Q: What are the two sequences?

A: The target is an Imm33-like domain-containing protein from Agrobacterium vitis: MELLEDGRFCLGVSKAVRVLEEQISLCKKFDANLSPPSFEQLAVISDGLWEGDAVKGVRYPSPPHMSGWWLITDRYDGNTKSLKTVHIRHVTYQRPEITKYISLPFGFRFSSQDDEVWFDEKVALDR

The starting design is a 65-residue minibinder: QSEEEEVEEDLEEFRKWLINEKGFSEKKADEIANEFRKIYKKGKDEPKYDMASIYYDKLLKILLN

Predicted structure:
Amino acid sequence: MELLEDGRFCLGVSKAVRVLEEQISLCKKFDANLSPPSFEQLAVISDGLWEGDAVKGVRYPSPPHMSGWWLITDRYDGNTKSLKTVHIRHVTYQRPEITKYISLPFGFRFSSQDDEVWFDEKVALDR
Amino acid sequence: QSEEEEVEEDLEEFRKWLINEKGFSEKKADEIANEFRKIYKKGKDEPKYDMASIYYDKLLKILLN
Repeated sequence: MELLEDGRFCLGVSKAVRVLEEQISLCKKFDANLSPPSFEQLAVISDGLWEGDAVKGVRYPSPPHMSGWWLITDRYDGNTKSLKTVHIRHVTYQRPEITKYISLPFGFRFSSQDDEVWFDEKVALDR
Repeated sequence: QSEEEEVEEDLEEFRKWLINEKGFSEKKADEIANEFRKIYKKGKDEPKYDMASIYYDKLLKILLN
């Protein structure tokens, strides 16, 4: 799935199963419904994401074309004009290690550096 | 090793997983693996075919149902 790059699909099915099992396990751990975004949905990202920096994720309630994910690194300058949107398929390809978090429902946060997940009521209510 | 050989090896691993971990019969596991093989072939030949979304939806059904 997210492992299909440059038309090379063949390396994806078993890895996709493992990632999906991690997503299911993580959602079960937090008694959360599995809420997978589509690969065509957009995520908001900051500088540093493609450079491999540690990621802090937040999932806001959002319109159907957005996944709700904001994927922020310490390079974020606090100015929302510096943020970009990308399709989820690029995130899962370039940062496979955070893919286990992206099926957490609206309201969830994660820290890739600390491997921490938590629910934030204020995020879940944000319109 | 060719791309087609890698795909067949991956599909064989997937088929075994369906049997050993998810408890499908050999017949049903073969049918499921063949469905995924067909999706691969279509995605290879049709650049706009959203293979990843179709794979994900089918895997979800297998893992949750």

Q: Where does the binder sit?

A: It lies against a target helix bearing Val13, Ala16, Val17 and Leu20, and reaches loop residues such as Pro36 and Phe39. Binder helices 1 and 3 supply most of the contacts, with some from helix 2. All the structures and binding effects described here come from prediction, not from laboratory measurement.

Q: What does Trp17Tyr/Lys48Pro do?

A: It outperforms the starting design in silico and becomes the current lead. In binder helix 1, Trp17 rests against target Val17. Tyrosine keeps that contact and adds a hydrogen bond to target Glu21. Binder Asp10 and Leu59 also pick up target Gly12 and Val13, respectively. Position 48, in a loop, has no lasting target contact either way. The new hydrogen bond may help, but the two mutations arrive together, so neither can take the credit.

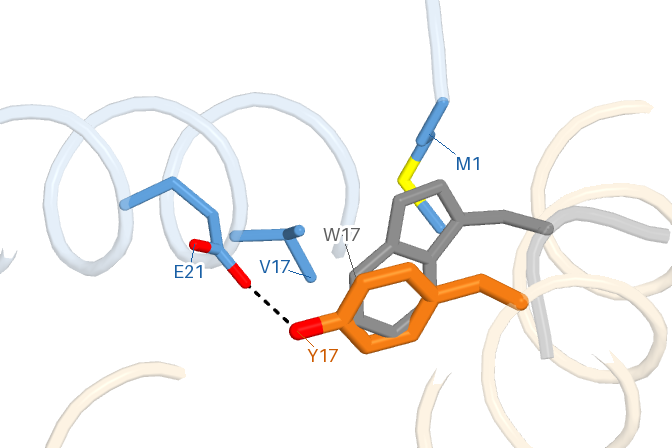
Trp17Tyr, with the old side chain in gray, the new one in orange, and target Met1, Val17 and Glu21 in blue. Here and below, any dashes link polar atoms that lie close in one sampled model; the description keeps to bonds found in a majority of the models.

Q: And Asp10Gln, also in helix 1?

A: This mutant ranks far worse. Asp10 hydrogen-bonds to target Ser14 and to the backbone of target Val13 and Ser14. A short carboxylate suits the exposed backbone NH groups at the start of a helix, and the longer, neutral glutamine probably cannot take its place. The prediction finds no reliable binding position for the mutant.

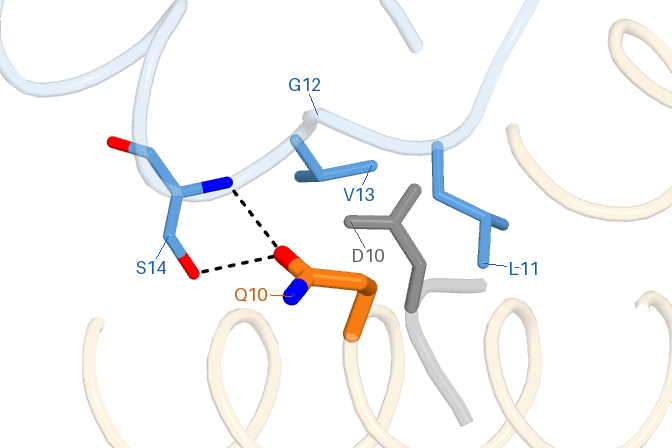
Asp10Gln, shown with target Leu11, Gly12, Val13 and Ser14.

Q: How does Leu64Val fare, at the end of helix 3?

A: It comes out ahead in the prediction and is carried forward in the current lead. Leucine only grazes target Leu34, and the smaller valine only grazes target Ile24. Elsewhere, binder Glu13 gains a salt bridge with target Arg18. Such light local contacts do not explain the gain.

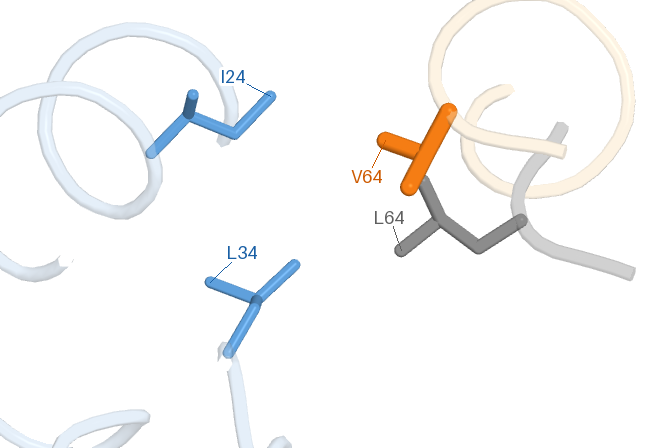
Leu64Val beside target Ile24 and Leu34.

Q: What about Phe14Ile in helix 1?

A: Computed binding goes down. Phe14 lies against target Val13 and Val17. Isoleucine touches both, plus target Ser14, but binder Asp10 loses a backbone hydrogen bond to Ser14 and binder Leu60 loses target Leu20. The flat ring may seat the binder better than a branched side chain does.

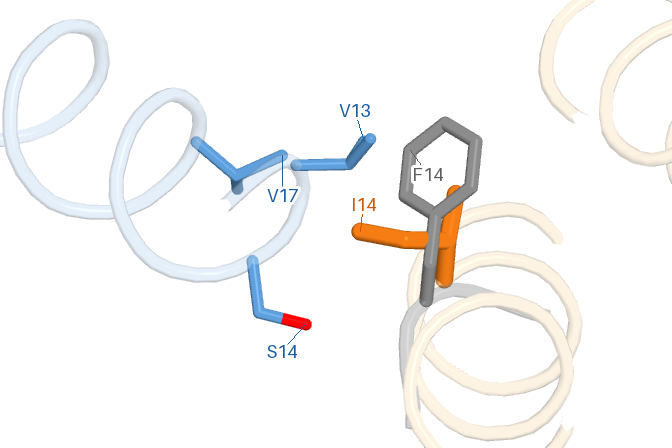
Phe14Ile with target Val13, Ser14 and Val17.

Q: What happens with Lys44Tyr in helix 2?

A: The mutant underperforms in silico. Neither side chain keeps in touch with the target, although binder Tyr55 trades target Val13 for Cys10. Any effect is presumably indirect, and the contacts leave its cause unclear.

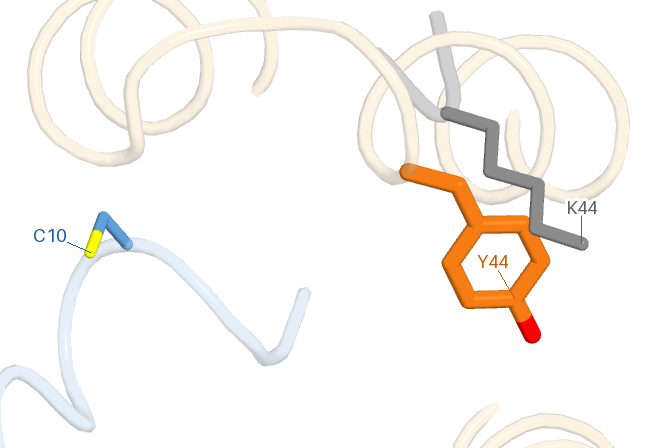
Lys44Tyr, shown with target Cys10.

Q: What does Asp10Ala do?

A: It ranks worse than the current lead. Alanine's methyl group touches target Cys10 but cannot replace the hydrogen bonds to target Val13 and Ser14. The binder shifts, and its Glu13 loses the salt bridge to target Arg18. Together with the glutamine result, this suggests the site needs aspartate's particular reach and charge.

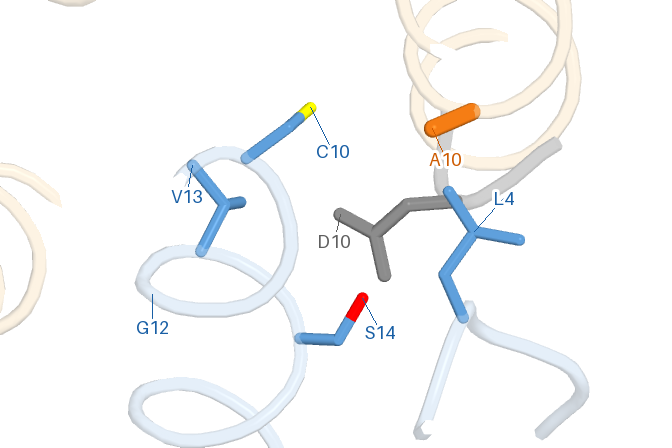
Asp10Ala with target Leu4, Cys10, Gly12, Val13 and Ser14.

Q: And Leu60Met in helix 3?

A: The modelled interface deteriorates. Leu60 nestles against target Leu20 and Pro36. Methionine keeps both and also reaches target Leu34, so lost contacts are not the explanation. The more compact, less flexible leucine may simply fit this hydrophobic patch better.

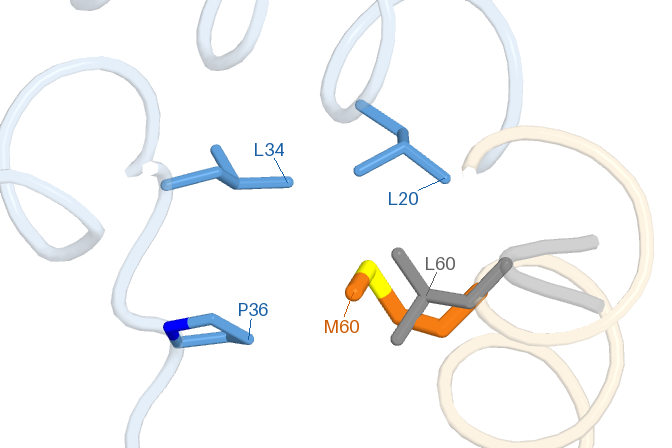
Leu60Met among target Leu20, Leu34 and Pro36.

Q: How does Phe36Ile in helix 2 compare?

A: It comes out far behind in the prediction. The phenylalanine ring presses on target Val13, which the shorter isoleucine hardly reaches. The binder moves, losing its Glu13 salt bridge to target Arg18 and its Ser53 contact with target Phe39. The ring probably both covers Val13 and helps hold the binder's helices in place.

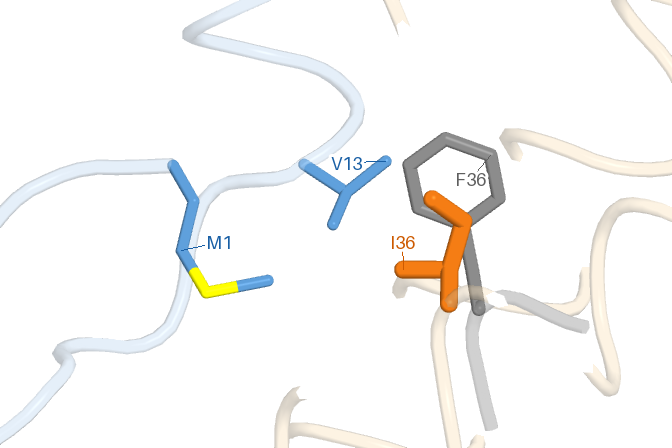
Phe36Ile, shown with target Met1 and Val13.

Q: What about Glu46Leu?

A: Computed binding is essentially unchanged, and the current lead stays. This binder loop position makes no steady contact with the target as either residue, so the added hydrophobic side chain has no evident partner.

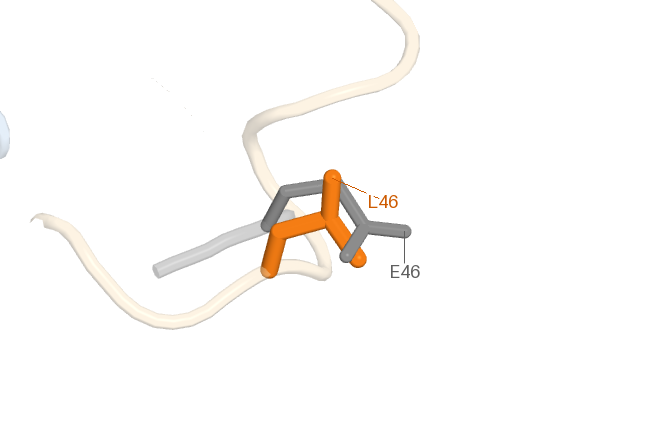
Glu46Leu, with no target residue near enough to be drawn.

Q: What does Tyr17Asn do?

A: Computed binding goes down sharply. Tyr17 lies against target Val17 and Glu21 and hydrogen-bonds to the latter, whereas the mutant has no dependable placement on the target. Asparagine can form hydrogen bonds too, but it probably lacks the reach and the broad nonpolar face of an aromatic ring.

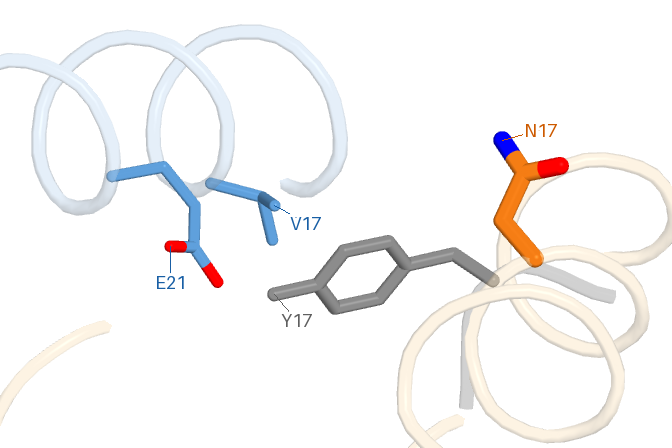
Tyr17Asn laid onto the earlier design's pose, with target Val17 and Glu21.

Q: And Glu13Phe in helix 1?

A: It ranks about level with the current lead and is not kept. The salt bridge to target Arg18 gives way to a ring contact with target Ser14. The binder shifts, its Asp10 loses a backbone hydrogen bond to Ser14, and its Tyr56 leaves target Pro36. Either the new contact offsets these losses or they matter little.

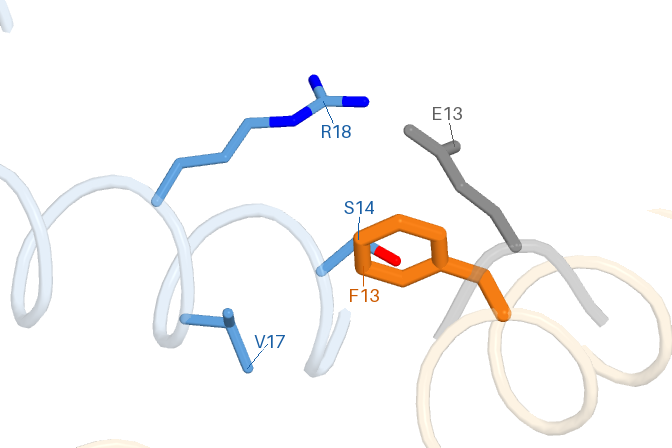
Glu13Phe near target Ser14, Val17 and Arg18.

Q: What happens with Ala52Phe in helix 3?

A: The modelled interface improves greatly, and this mutant becomes the current lead. Alanine just brushes target Phe39, while phenylalanine settles among target Cys10, Lys15, Ala16, Val19 and Phe39. The ring appears to fill a largely hydrophobic pocket that a methyl group leaves empty. As the binder shifts, its Asp57 also meets Phe39. The Glu13 salt bridge to target Arg18 and an Asp10 backbone hydrogen bond to target Ser14 are lost, apparently a small price.

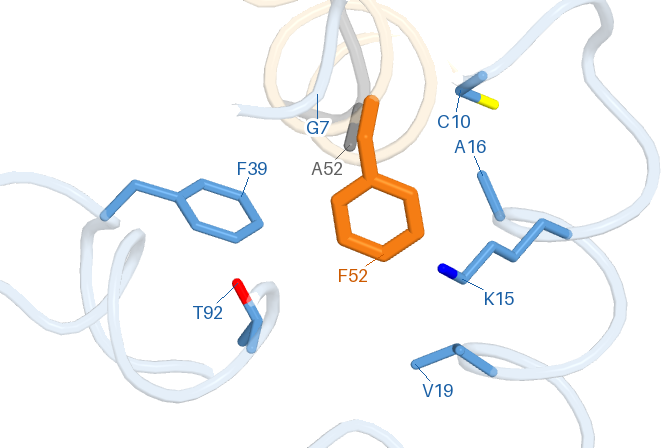
Ala52Phe with target Gly7, Cys10, Lys15, Ala16, Val19, Phe39 and Thr92.

Q: How does Leu60Glu fare?

A: It underperforms the current lead in silico. Glutamate only skims target Leu20 and Pro36, where leucine sits firmly, and binder Phe52 loses target Lys15. A charge is probably ill suited to this nonpolar patch, though the methionine result suggests that shape matters too.

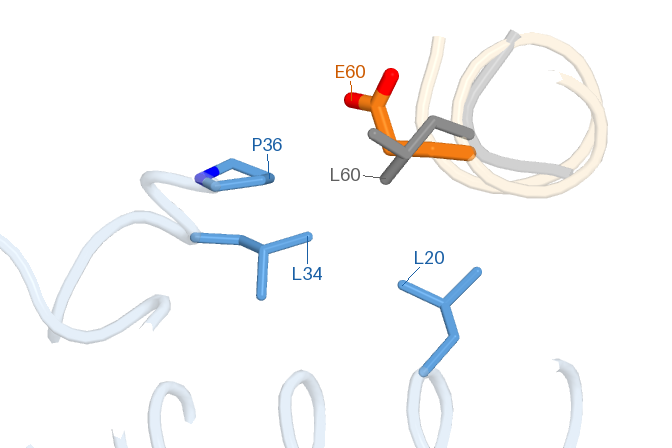
Leu60Glu beside target Leu20, Leu34 and Pro36.

Q: What about Tyr17Asp/Phe52Met?

A: The pair ranks far worse. No trustworthy bound arrangement emerges, so the loss of contacts cannot be traced in detail. Aspartate removes the ring from target Val17 and would put a negative charge near target Glu21. Methionine replaces the rigid ring beside target Val19 and Phe39 with a flexible chain. The asparagine result makes position 17 a plausible cause, but the two effects cannot be separated.

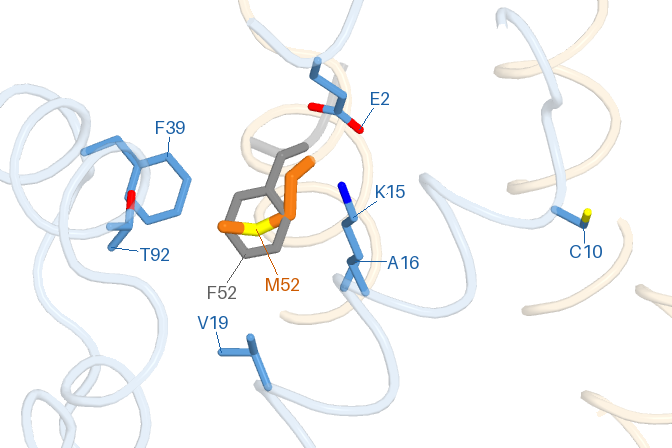
Phe52Met, shown with target residues including Cys10, Lys15, Ala16, Val19 and Phe39.

Q: And Ala33Val/Asp50Glu?

A: The prediction puts it about even with the current lead, which stays. Position 33, in binder helix 2, has no lasting target contact before or after. In a binder loop, Asp50 only grazes target Gly7 and Arg89, while the longer glutamate forms a salt bridge with Arg89. Meanwhile, binder Glu3 and Val7 lose target Leu11. The gain and the losses may cancel.

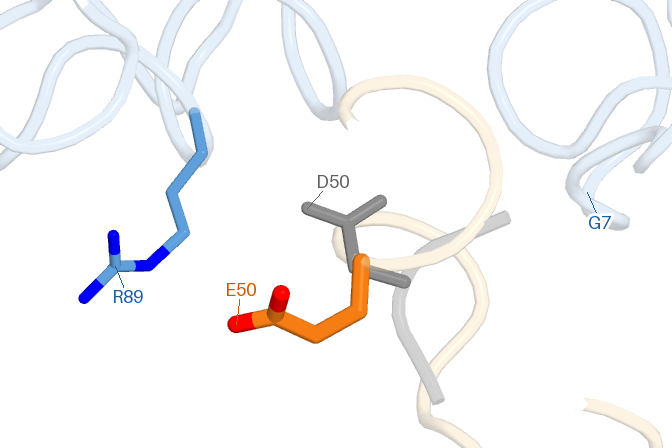
Asp50Glu with target Gly7 and Arg89.

Q: What does Tyr17Trp/Phe52Ile do?

A: It falls far behind in the prediction. Tryptophan still touches target Val17 and Glu21 but lacks the hydrogen bond. Isoleucine keeps target Lys15 and Ala16 but misses Cys10, Val19 and Phe39. Binder Val7 and Val64 also lose target Leu11 and Leu34, respectively, and binder Asp10 loses its hydrogen bond to the target Ser14 backbone. An underfilled pocket is a likely contributor, though neither mutation is isolated here.

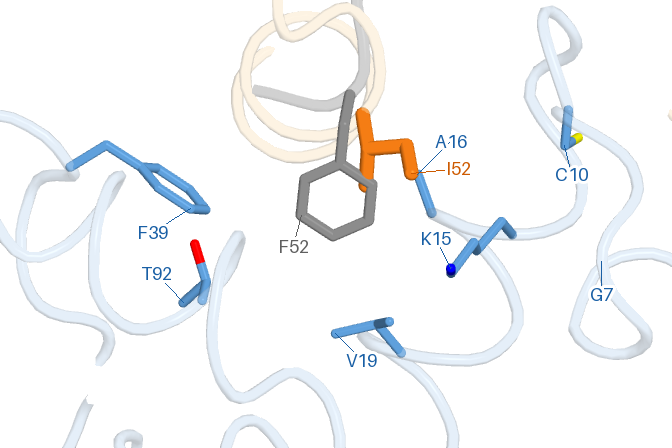
Phe52Ile, shown with target residues including Cys10, Lys15, Ala16, Val19 and Phe39.

Q: Which design is best overall?

A: The one carrying Trp17Tyr/Lys48Pro/Ala52Phe/Leu64Val. It ranks far better than the starting design, and its interface is predicted with confidence.

Its sequence is: QSEEEEVEEDLEEFRKYLINEKGFSEKKADEIANEFRKIYKKGKDEPPYDMFSIYYDKLLKILVN

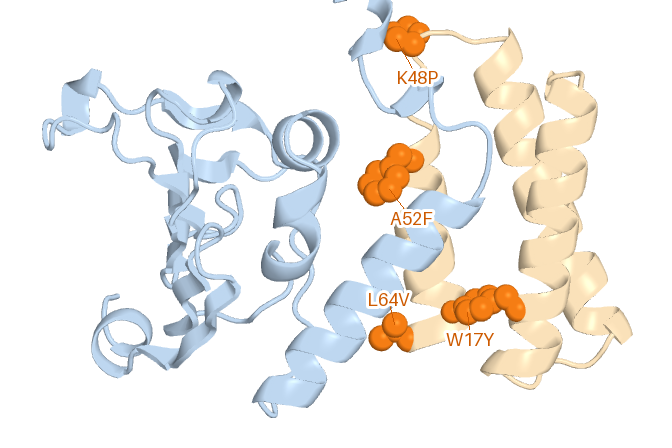
The final complex, with the target in pale blue, the binder in pale orange, and side chains that differ from the start as orange spheres.

Q: What does this target want from a binder?

A: The predictions favor aromatic rings around the target helix. Binder Phe52 fills the pocket by target Cys10, Ala16, Val19 and Phe39, binder Phe14 and Phe36 cover target Val13, and binder Tyr17 lies on target Val17 while hydrogen-bonding to Glu21. They also favor aspartate at binder position 10, facing the backbone of target Val13 and Ser14, and leucine at 60, against target Leu20 and Pro36. Valine is preferred to leucine at 64, for unclear reasons. Binder Tyr55, Tyr56 and Leu59 add further packing, with Tyr56 hydrogen-bonding to target Gln23 and Ser103, but these positions are never varied.

The predictions argue against replacing Asp10, trading the rings for smaller side chains, or putting methionine or a charge at 60. Salt bridges to target Arg18 or Arg89 appear optional, and an extra contact does not by itself raise predicted binding.